A phenylalanine on a helix of the target, an Asp23/Gls24 family envelope stress response protein from a Chloroflexota bacterium, sits at the heart of this binding site. A 122-residue nanobody surrounds its ring with framework and CDR side chains. All structures and binding effects described here come from computation, not from measurements at the bench.

Target sequence: MNESQTIEVQTEFDVFMARMQVRKLARAVGFDITNQARIALATSSLARALRLGETYHGYVNIDCLGDGSRSGMRVACKAIQVNDFEVGARTFTDVKWLVDELTIEELPTNDLQVTVVKRIA

Starting nanobody: QVQLVESGGGLVQAGGSLRLSCAASGLTFSEYNIGWFRQAPGKEREFVAAIKRNGYTRYADSVKGRFTISRDNSKNTQYLQMNSLKPEDTAVYYCAAKRFRRTVIAEIEEYWGQGTQVTVSS

A model of the two together, with the target as the first chain:
């Protein structure tokens, strides 16, 4: 399944909806129950660390990866015009236990994007 | 070892000005996003101002138009120029530096100074 979805996040309810959509797609891609929960939790944890749906608006982009034995999911959380000093390192430390890759990118538009990848083992 | 050392605090009358300085050792400010925070007695630490590596600045609403953040990379020093000071600006002021490392597992570097007292009398 090679599916891509974008969820606009303006409220905390949108964070909840993004978490639920990630879990739904993780099941469809073939993750077991534990890893469905892990990628969903990682998504909502990062969105909240970026203050999405609170102080900042943004997007959650969900990509299903169909790369043979490396199938999985990529979830990117982007916060628009975020104050970098409001992003805490502790949340990222917690999330890295849930996923295979965790990257942070400061964009030229002064947005902050955090991307996680989880593969089906 | 990384050290951030603030200076320039003191006692000033309302309407006056102060310039805070923050000198860094063990890191190069041009590689970091730079900020100032303050904490009044009995209150939570609050954001004051930031300047990103790309020059973008951000200010708390309470200080816009009165405070200016800047840096001098040749001296590895950042500054907070504080004009039109009010008694409510009384606080310990902290400088900070933050960098997001672009790696497979992201790393966040965050350093804080020890603070300098600013007291604004009425």
């Amino acid at each position: 399944m090679n599916e891509s979805q974008t969820i606009e996040v303006q409220t905390e309810f949108d964070v909840f909806m993004a978490r639920m959509q990630v879990r739904k797609l993780a099941r469809a891609v073939g993750f077991d129950i534990t890893n469905q929960a892990r990628i969903a939790l990682a998504t909502s944890s990062l969105a909240r660390a970026l203050r999405l749906g609170e102080t900042y608006h943004g997007y959650v982009n969900i990509d299903c990866l169909g790369d043979g034995s490396r199938s999985g999911m990529r979830v990117a959380c982007k916060a628009i015009q975020v104050n970098d000093f409001e992003v805490g390192a502790r949340t990222f430390t917690d999330v890295k236990w849930l996923v295979d890759e965790l990257t942070i990118e400061e964009l030229p538009t002064n947005d902050l994007q955090v991307t996680v990848v989880k593969r089906i083992a | 070892q990384v050290q951030l050392v603030e200076s320039g605090g003191g006692l000033v009358q309302a309407g006056g000005s102060l310039r805070l300085s923050c000198a860094a050792s063990g890191l190069t400010f041009s590689e970091y996003n730079i900020g100032w925070f303050r904490q009044a007695p009995g209150k939570e630490r609050e954001f004051v101002a930031a300047i990103k590596r790309n020059g973008y600045t951000r200010y708390a609403d309470s200080v816009k138009g009165r405070f200016t953040i800047s840096r001098d990379n040749s001296k590895n020093t950042q500054y907070l120029q504080m004009n039109s000071l009010k008694p409510e600006d009384t606080a310990v002021y902290y400088c900070a530096a933050k960098r997001f490392r672009r790696t497979v597992i992201a790393e966040i570097e965050e350093y804080w100074g020890q603070g300098t007292q600013v007291t604004v009398s009425s």

Numbering runs sequentially along each chain, with no antibody scheme applied, which makes that phenylalanine Phe85. Nearby, the target's acidic Asp84 and Glu106 face CDR1 and CDR2, while CDR3 pairs with a target strand at Leu102. Each design mutates the baseline, meaning the best nanobody so far.

## Design 1: Ile108 to Gly

Ile108 in CDR3 rests against the target's Ala89, Phe92 and Ile104. The predicted effect of Ile108 to Gly on binding is negative, so the baseline stays.

Glycine makes no lasting contact, and elsewhere the nanobody's Lys52 loses its salt bridge to target Glu106. Removing the side chain probably leaves a hydrophobic patch poorly covered.

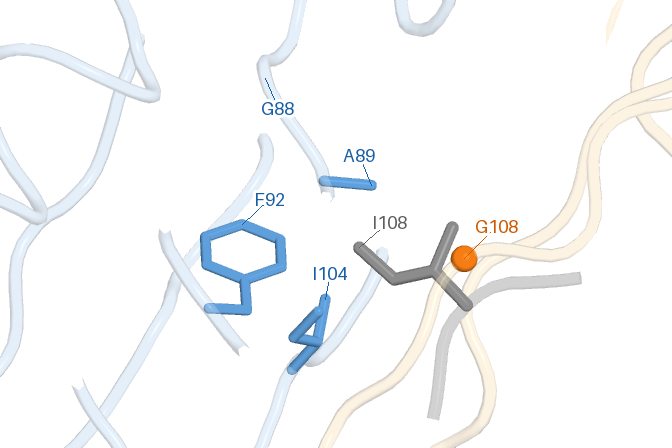
Ile108 to Gly, with the old side chain in gray, the new residue in orange, and the target's Gly88, Ala89, Phe92 and Ile104 in blue. Each close-up shows one of several predicted models, with close polar atoms joined by dashes; the description keeps to bonds found in a majority of the models.

## Design 2: Ile34 to Val

Ile34 in CDR1 only grazes the target's Phe85. The Ile34 to Val variant shows essentially unchanged predicted binding and is not kept.

Valine grazes the ring too, so the missing carbon seems to contribute little.

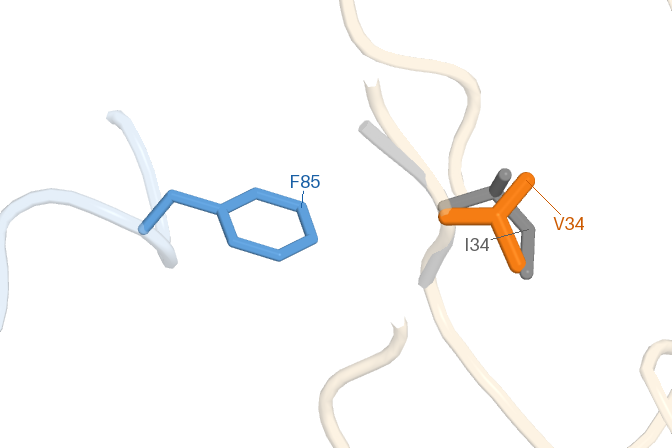
Ile34 to Val, near the target's Phe85.

## Design 3: Lys52 to Asn

Lys52 in CDR2 forms salt bridges with the target's Asp84 and Glu106. Lys52 to Asn makes predicted binding much weaker, and lysine stays.

The nanobody can no longer be placed reliably on the target. Shorter and uncharged, asparagine is probably a poor substitute between these carboxylates.

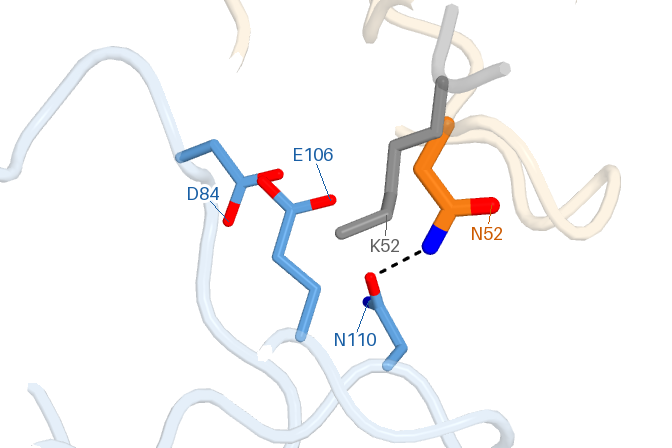
Lys52 to Asn, with the target's Asp84, Glu106 and Asn110.

## Design 4: Ala96 to Val

Ala96, at the base of CDR3, touches the target's Phe85. When Ala96 to Val is introduced, the complex is predicted to be tighter, and this becomes the baseline.

Valine keeps the contact, and the nanobody's Asn33 and Phe47 now meet the ring too, although Asn33 gives up its hydrogen bond to target Asp84. Lys98 in CDR3 gains one to the backbone of target Phe85. The added bulk likely makes a snugger pocket.

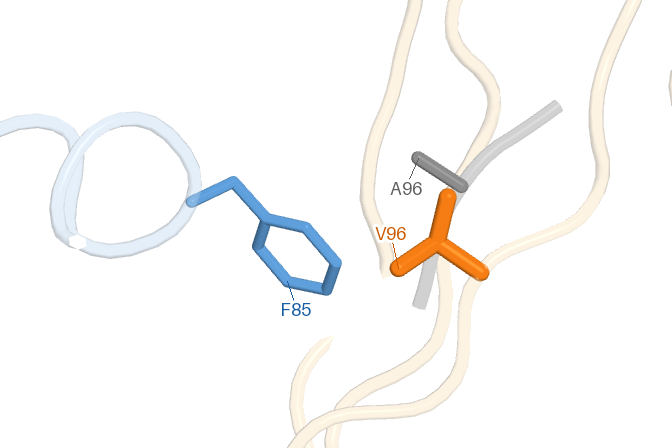
Ala96 to Val, with the target's Phe85.

## Design 5: Arg58 to Thr

Arg58 in CDR2 lies against the target's Asn83 and hydrogen bonds to its backbone at Gln81 and Val82. The computed effect of Arg58 to Thr on binding is negative, so arginine remains.

Threonine merely brushes target Asn83, and the hydrogen bonds are gone. It is probably too short to reach that backbone.

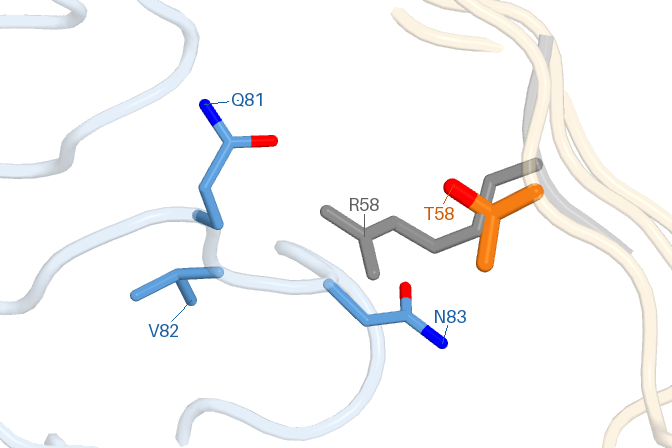
Arg58 to Thr, with the target's Gln81, Val82 and Asn83.

## Design 6: Positions 35 and 103

This design pairs Gly35 to Arg in CDR1 with Thr103 to Ser in CDR3. The glycine skims the target's Phe85, and the threonine skims the target's Leu102 and Thr103. The variant shows greatly reduced predicted binding and is dropped.

No trustworthy arrangement of the complex emerges. A large, charged arginine crowding the phenylalanine pocket is the likelier cause, but neither mutation is tested alone.

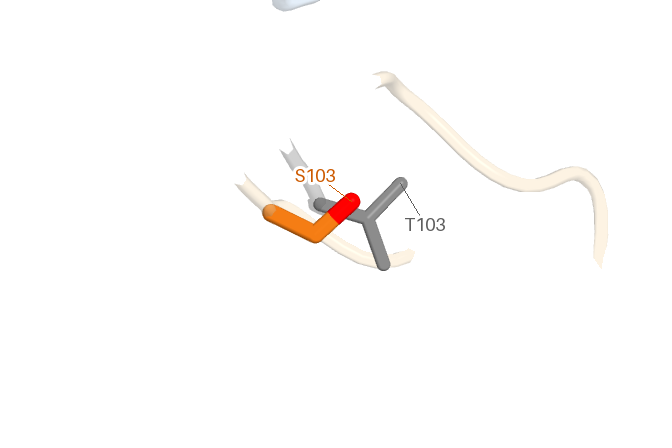
The nanobody's Thr103 to Ser, with no target residue close enough to draw.

## Design 7: Positions 58, 100, 102 and 110

The mutations are Arg58 to Pro, Phe100 to Asn, Arg102 to Tyr and Glu110 to Asp. In the baseline, Arg58 holds the target's backbone at Gln81 and Val82, and Phe100 covers the target's Asp84, Val87, Ile104, Glu106 and Leu112. Arg102 forms a salt bridge with target Glu105, while Glu110 hydrogen bonds to the backbone of target Ala89. Together the mutations make predicted binding much weaker, and none is kept.

The modelled complex is too uncertain to read. Hydrogen bonding, aromatic packing and charge are all altered at once, so the blame cannot be assigned.

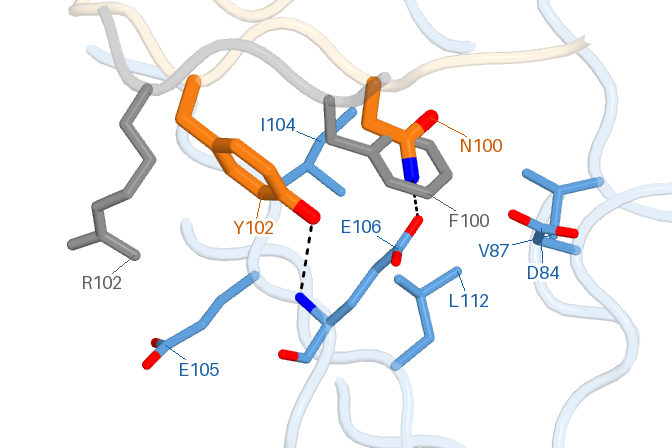
Phe100 to Asn and Arg102 to Tyr, with the target's Asp84, Val87, Ile104, Glu105, Glu106 and Leu112.

## Design 8: Positions 33, 54, 58 and 100

Here Asn33 to His and Asn54 to Arg join Arg58 to Leu and Phe100 to Arg. Asn33 touches target Phe85 and hydrogen bonds to target Glu106, Asn54 bonds to target Asn110, and Arg58 and Phe100 sit as just described. With these mutations, the complex is predicted to be far weaker, and the baseline holds.

Histidine keeps the old contacts, and the new Arg100 forms salt bridges with the target's Asp84 and Glu106. However, the nanobody's Arg54 and Leu58 lose their predecessors' hydrogen bonds, and its Lys52 lets go of target Glu106. New salt bridges apparently cannot offset the combined disruption.

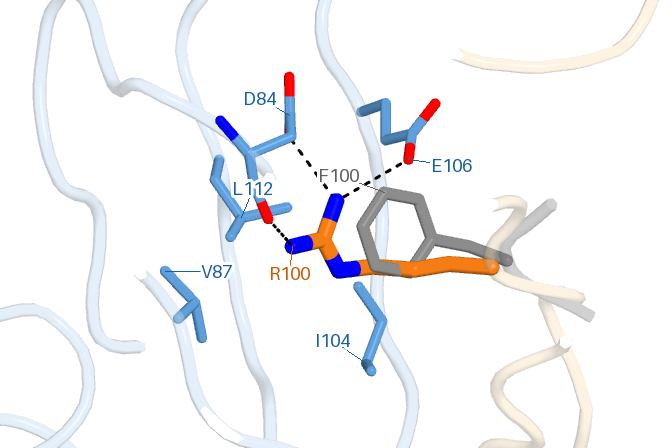
Phe100 to Arg, with the target's Asp84, Val87, Ile104, Glu106 and Leu112.

## Design 9: Positions 35, 98, 100 and 106

This design combines Gly35 to Leu, Lys98 to Asp, Phe100 to Trp and Ala106 to Thr. Gly35 borders target Phe85, and Lys98 hydrogen bonds to the target backbone at Asp84, Phe85 and Val87. Phe100 covers the patch around target Ile104, and Ala106 pairs with target Leu102. The predicted effect on binding is strongly negative, so the set is discarded.

There is no dependable structure to inspect. Aspartate near the target's Asp84 could be repelled, and leucine could crowd the pocket, but neither idea is tested separately.

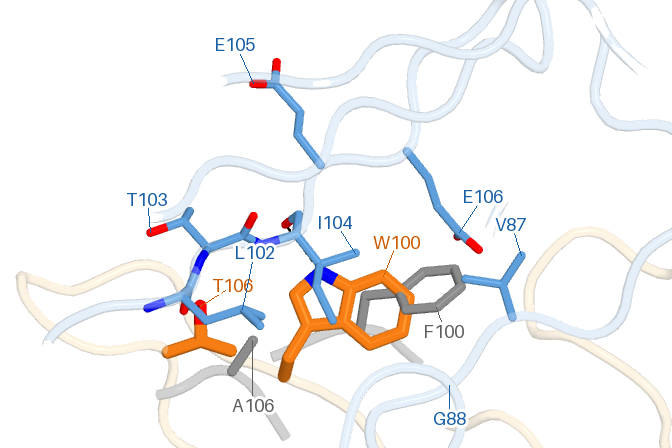
Phe100 to Trp and Ala106 to Thr, with the target's Val87, Gly88 and Leu102 through Glu106.

## Design 10: Positions 104 and 106

Val104 to Pro and Ala106 to Ile change CDR3 residues that pair backbone to backbone with target Leu102. The valine also touches target Glu101, and the alanine lies along target Leu102 through Ile104. The variant shows about the same predicted binding and is not adopted.

The pairing survives. Isoleucine reaches target Phe92, while proline loses target Glu101 and the nanobody's Ile108 loses target Ile104. Gains and losses may simply cancel.

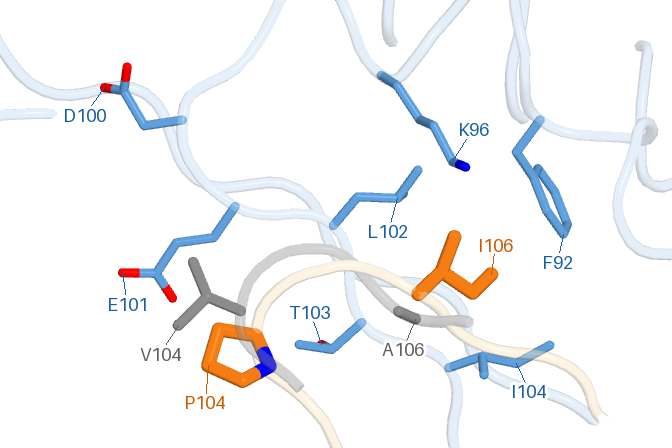
Ala106 to Ile and Val104 to Pro, with the target's Phe92, Lys96 and Asp100 through Ile104.

## Design 11: Val96 to Met

The nanobody's Val96 presses against target Phe85. Val96 to Met makes no real difference to predicted binding, so valine stays.

Methionine meets the same ring. The pocket seems to favor more hydrophobic bulk than alanine offers without demanding one shape.

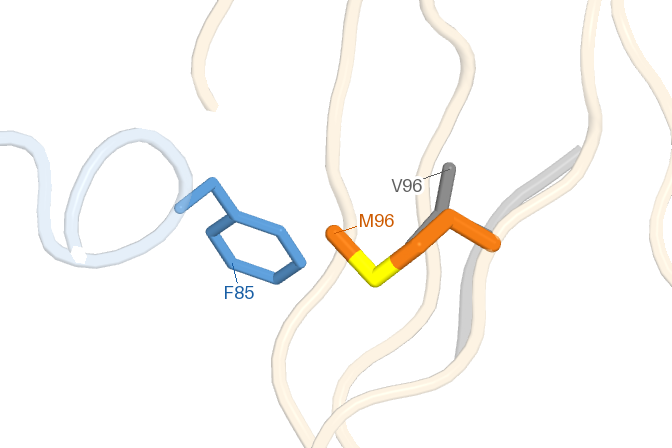
Val96 to Met, with the target's Phe85.

## Design 12: Positions 34 and 50

Ile34 to Val returns alongside Ala50 to Tyr in CDR2. Ile34 is at the fringe of target Phe85, while Ala50 contacts it directly. When both mutations are introduced, the complex is predicted to be tighter, giving a new baseline.

Tyrosine lies against target Phe85 and hydrogen bonds to target Asp84. The nanobody's Phe47 picks up target Glu86, though its Lys98 loses a bond to the backbone of target Asp84. Since Ile34 to Val was neutral earlier, tyrosine probably supplies the gain, with a ring for the pocket and a hydroxyl for its acidic rim.

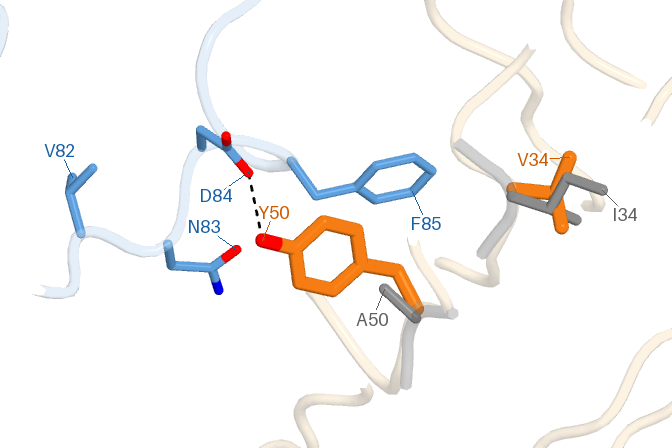
Ala50 to Tyr and Ile34 to Val, with the target's Val82, Asn83, Asp84 and Phe85.

## Design 13: Val104 to Thr

The nanobody's Val104 touches target Glu101 and pairs with the backbone of target Leu102. The predicted effect of Val104 to Thr on binding is neutral, and the baseline is unchanged.

Threonine makes the same contacts, likely because it shares valine's branched shape.

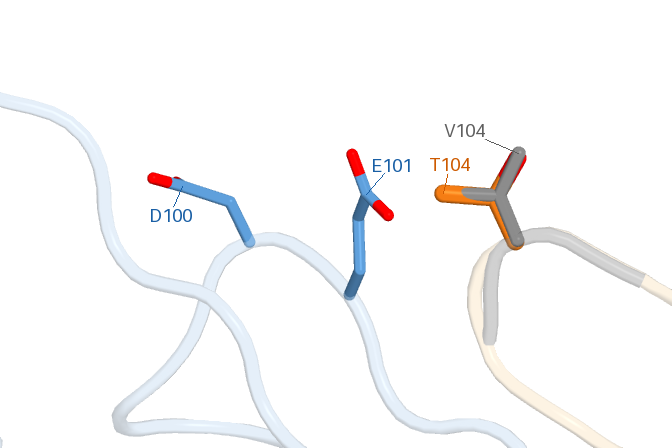
Val104 to Thr, with the target's Asp100 and Glu101.

## Design 14: Positions 102, 104, 105 and 106

CDR3 receives Arg102 to Pro, Val104 to Thr, Ile105 to Lys and Ala106 to Gly. In this baseline Arg102 only brushes target Glu105, and Ile105 leans on the target's Lys96 and Glu101. Val104 and Ala106 pair with target Leu102, and the alanine's backbone also bonds to target Lys96. The variant shows improved predicted binding and becomes the baseline.

Those backbone bonds persist, and the new lysine's backbone adds a hydrogen bond to target Lys96. Proline has no lasting contact, and side-chain packing at nanobody positions 105 and 106 disappears. The contacts do not clearly explain the gain, though the loop may adopt its bound shape more easily.

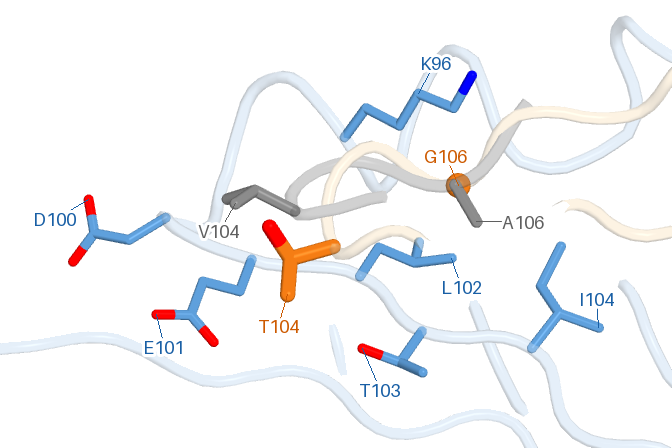
Ala106 to Gly and Val104 to Thr, with the target's Lys96 and Asp100 through Ile104.

## Design 15: Lys98 to Ser

Lys98 in CDR3 flanks target Phe85 and hydrogen bonds to the target backbone there and at Val87. Lys98 to Ser makes predicted binding much weaker, so lysine is retained.

Serine still touches the ring but loses the hydrogen bonds. The nanobody's Phe47 also slips off that ring, and its Tyr50 releases target Asp84. Lysine's reach probably helps seat this whole target segment.

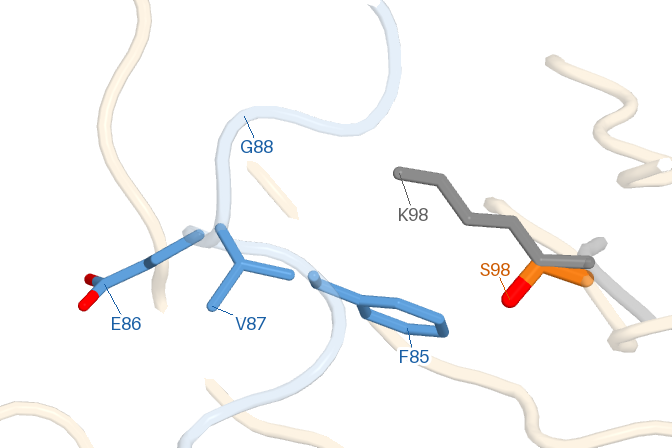
Lys98 to Ser, with the target's Phe85, Glu86, Val87 and Gly88.

## Design 16: Positions 33, 50, 96 and 104

Asn33 to Asp comes with three reversions: Tyr50 to Ala, Val96 to Ala and Thr104 to Val. Asn33, Tyr50 and Val96 surround target Phe85, with the first two bonding to target Glu106 and Asp84 respectively, while Thr104 pairs with target Leu102. Once these mutations are in, the complex is predicted to be far weaker, and the baseline stands.

The nanobody's placement becomes uncertain. Stripping bulk from the pocket while adding negative charge beside target Glu106 is a plausible cause, though the effects cannot be separated.

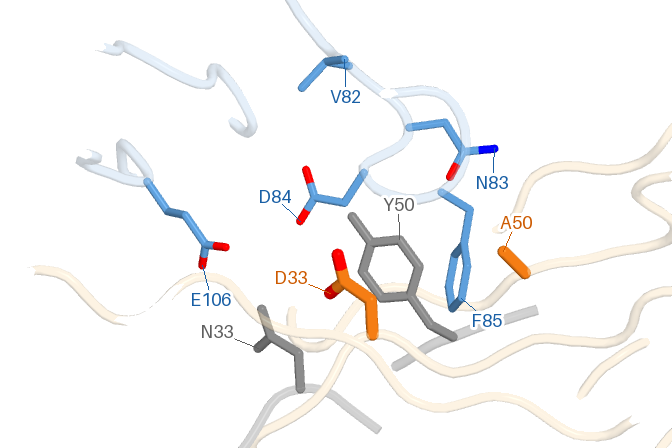
Asn33 to Asp and Tyr50 to Ala, with the target's Val82 through Phe85 and Glu106.

## What this target wants

Design 14 is the best overall, with a confidently modelled interface and far better predicted binding than the start. It carries Ile34 to Val, Ala50 to Tyr, Ala96 to Val, Arg102 to Pro, Val104 to Thr, Ile105 to Lys and Ala106 to Gly.

Final nanobody: QVQLVESGGGLVQAGGSLRLSCAASGLTFSEYNVGWFRQAPGKEREFVAYIKRNGYTRYADSVKGRFTISRDNSKNTQYLQMNSLKPEDTAVYYCVAKRFRPTTKGEIEEYWGQGTQVTVSS

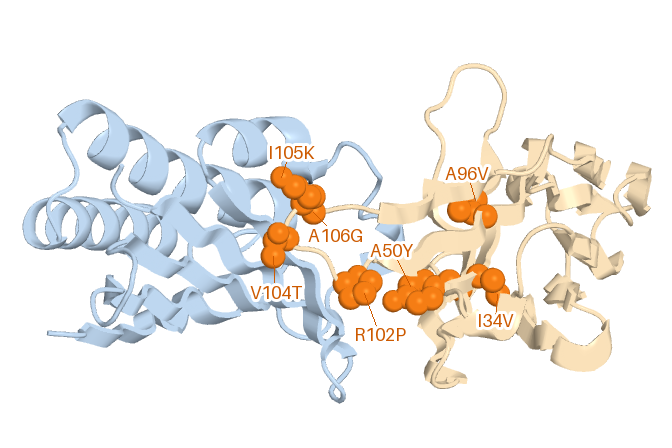
The final complex, with the target in pale blue, the nanobody in pale orange, and side chains that differ from the start as orange spheres.

The predictions favor a well-filled pocket for target Phe85, built from the nanobody's Phe37, Phe47, Tyr50 and a valine or methionine at 96. Around it they favor long, positive side chains: Lys52 for the target's Asp84 and Glu106, and Arg58 and Lys98 for its backbone. Hydrophobic Phe100 and Ile108 in CDR3 cover the surface around target Ile104. Nanobody positions 104 to 106 accept varied side chains, with backbone pairing to target Leu102 preserved in every tolerated variant.

The predictions argue against shortening nanobody residues 52, 58, 98 or 108. More tentatively, since these changes appear only in combinations, they also disfavor bulk at 35, acids at 33 or 98, and replacing Phe100.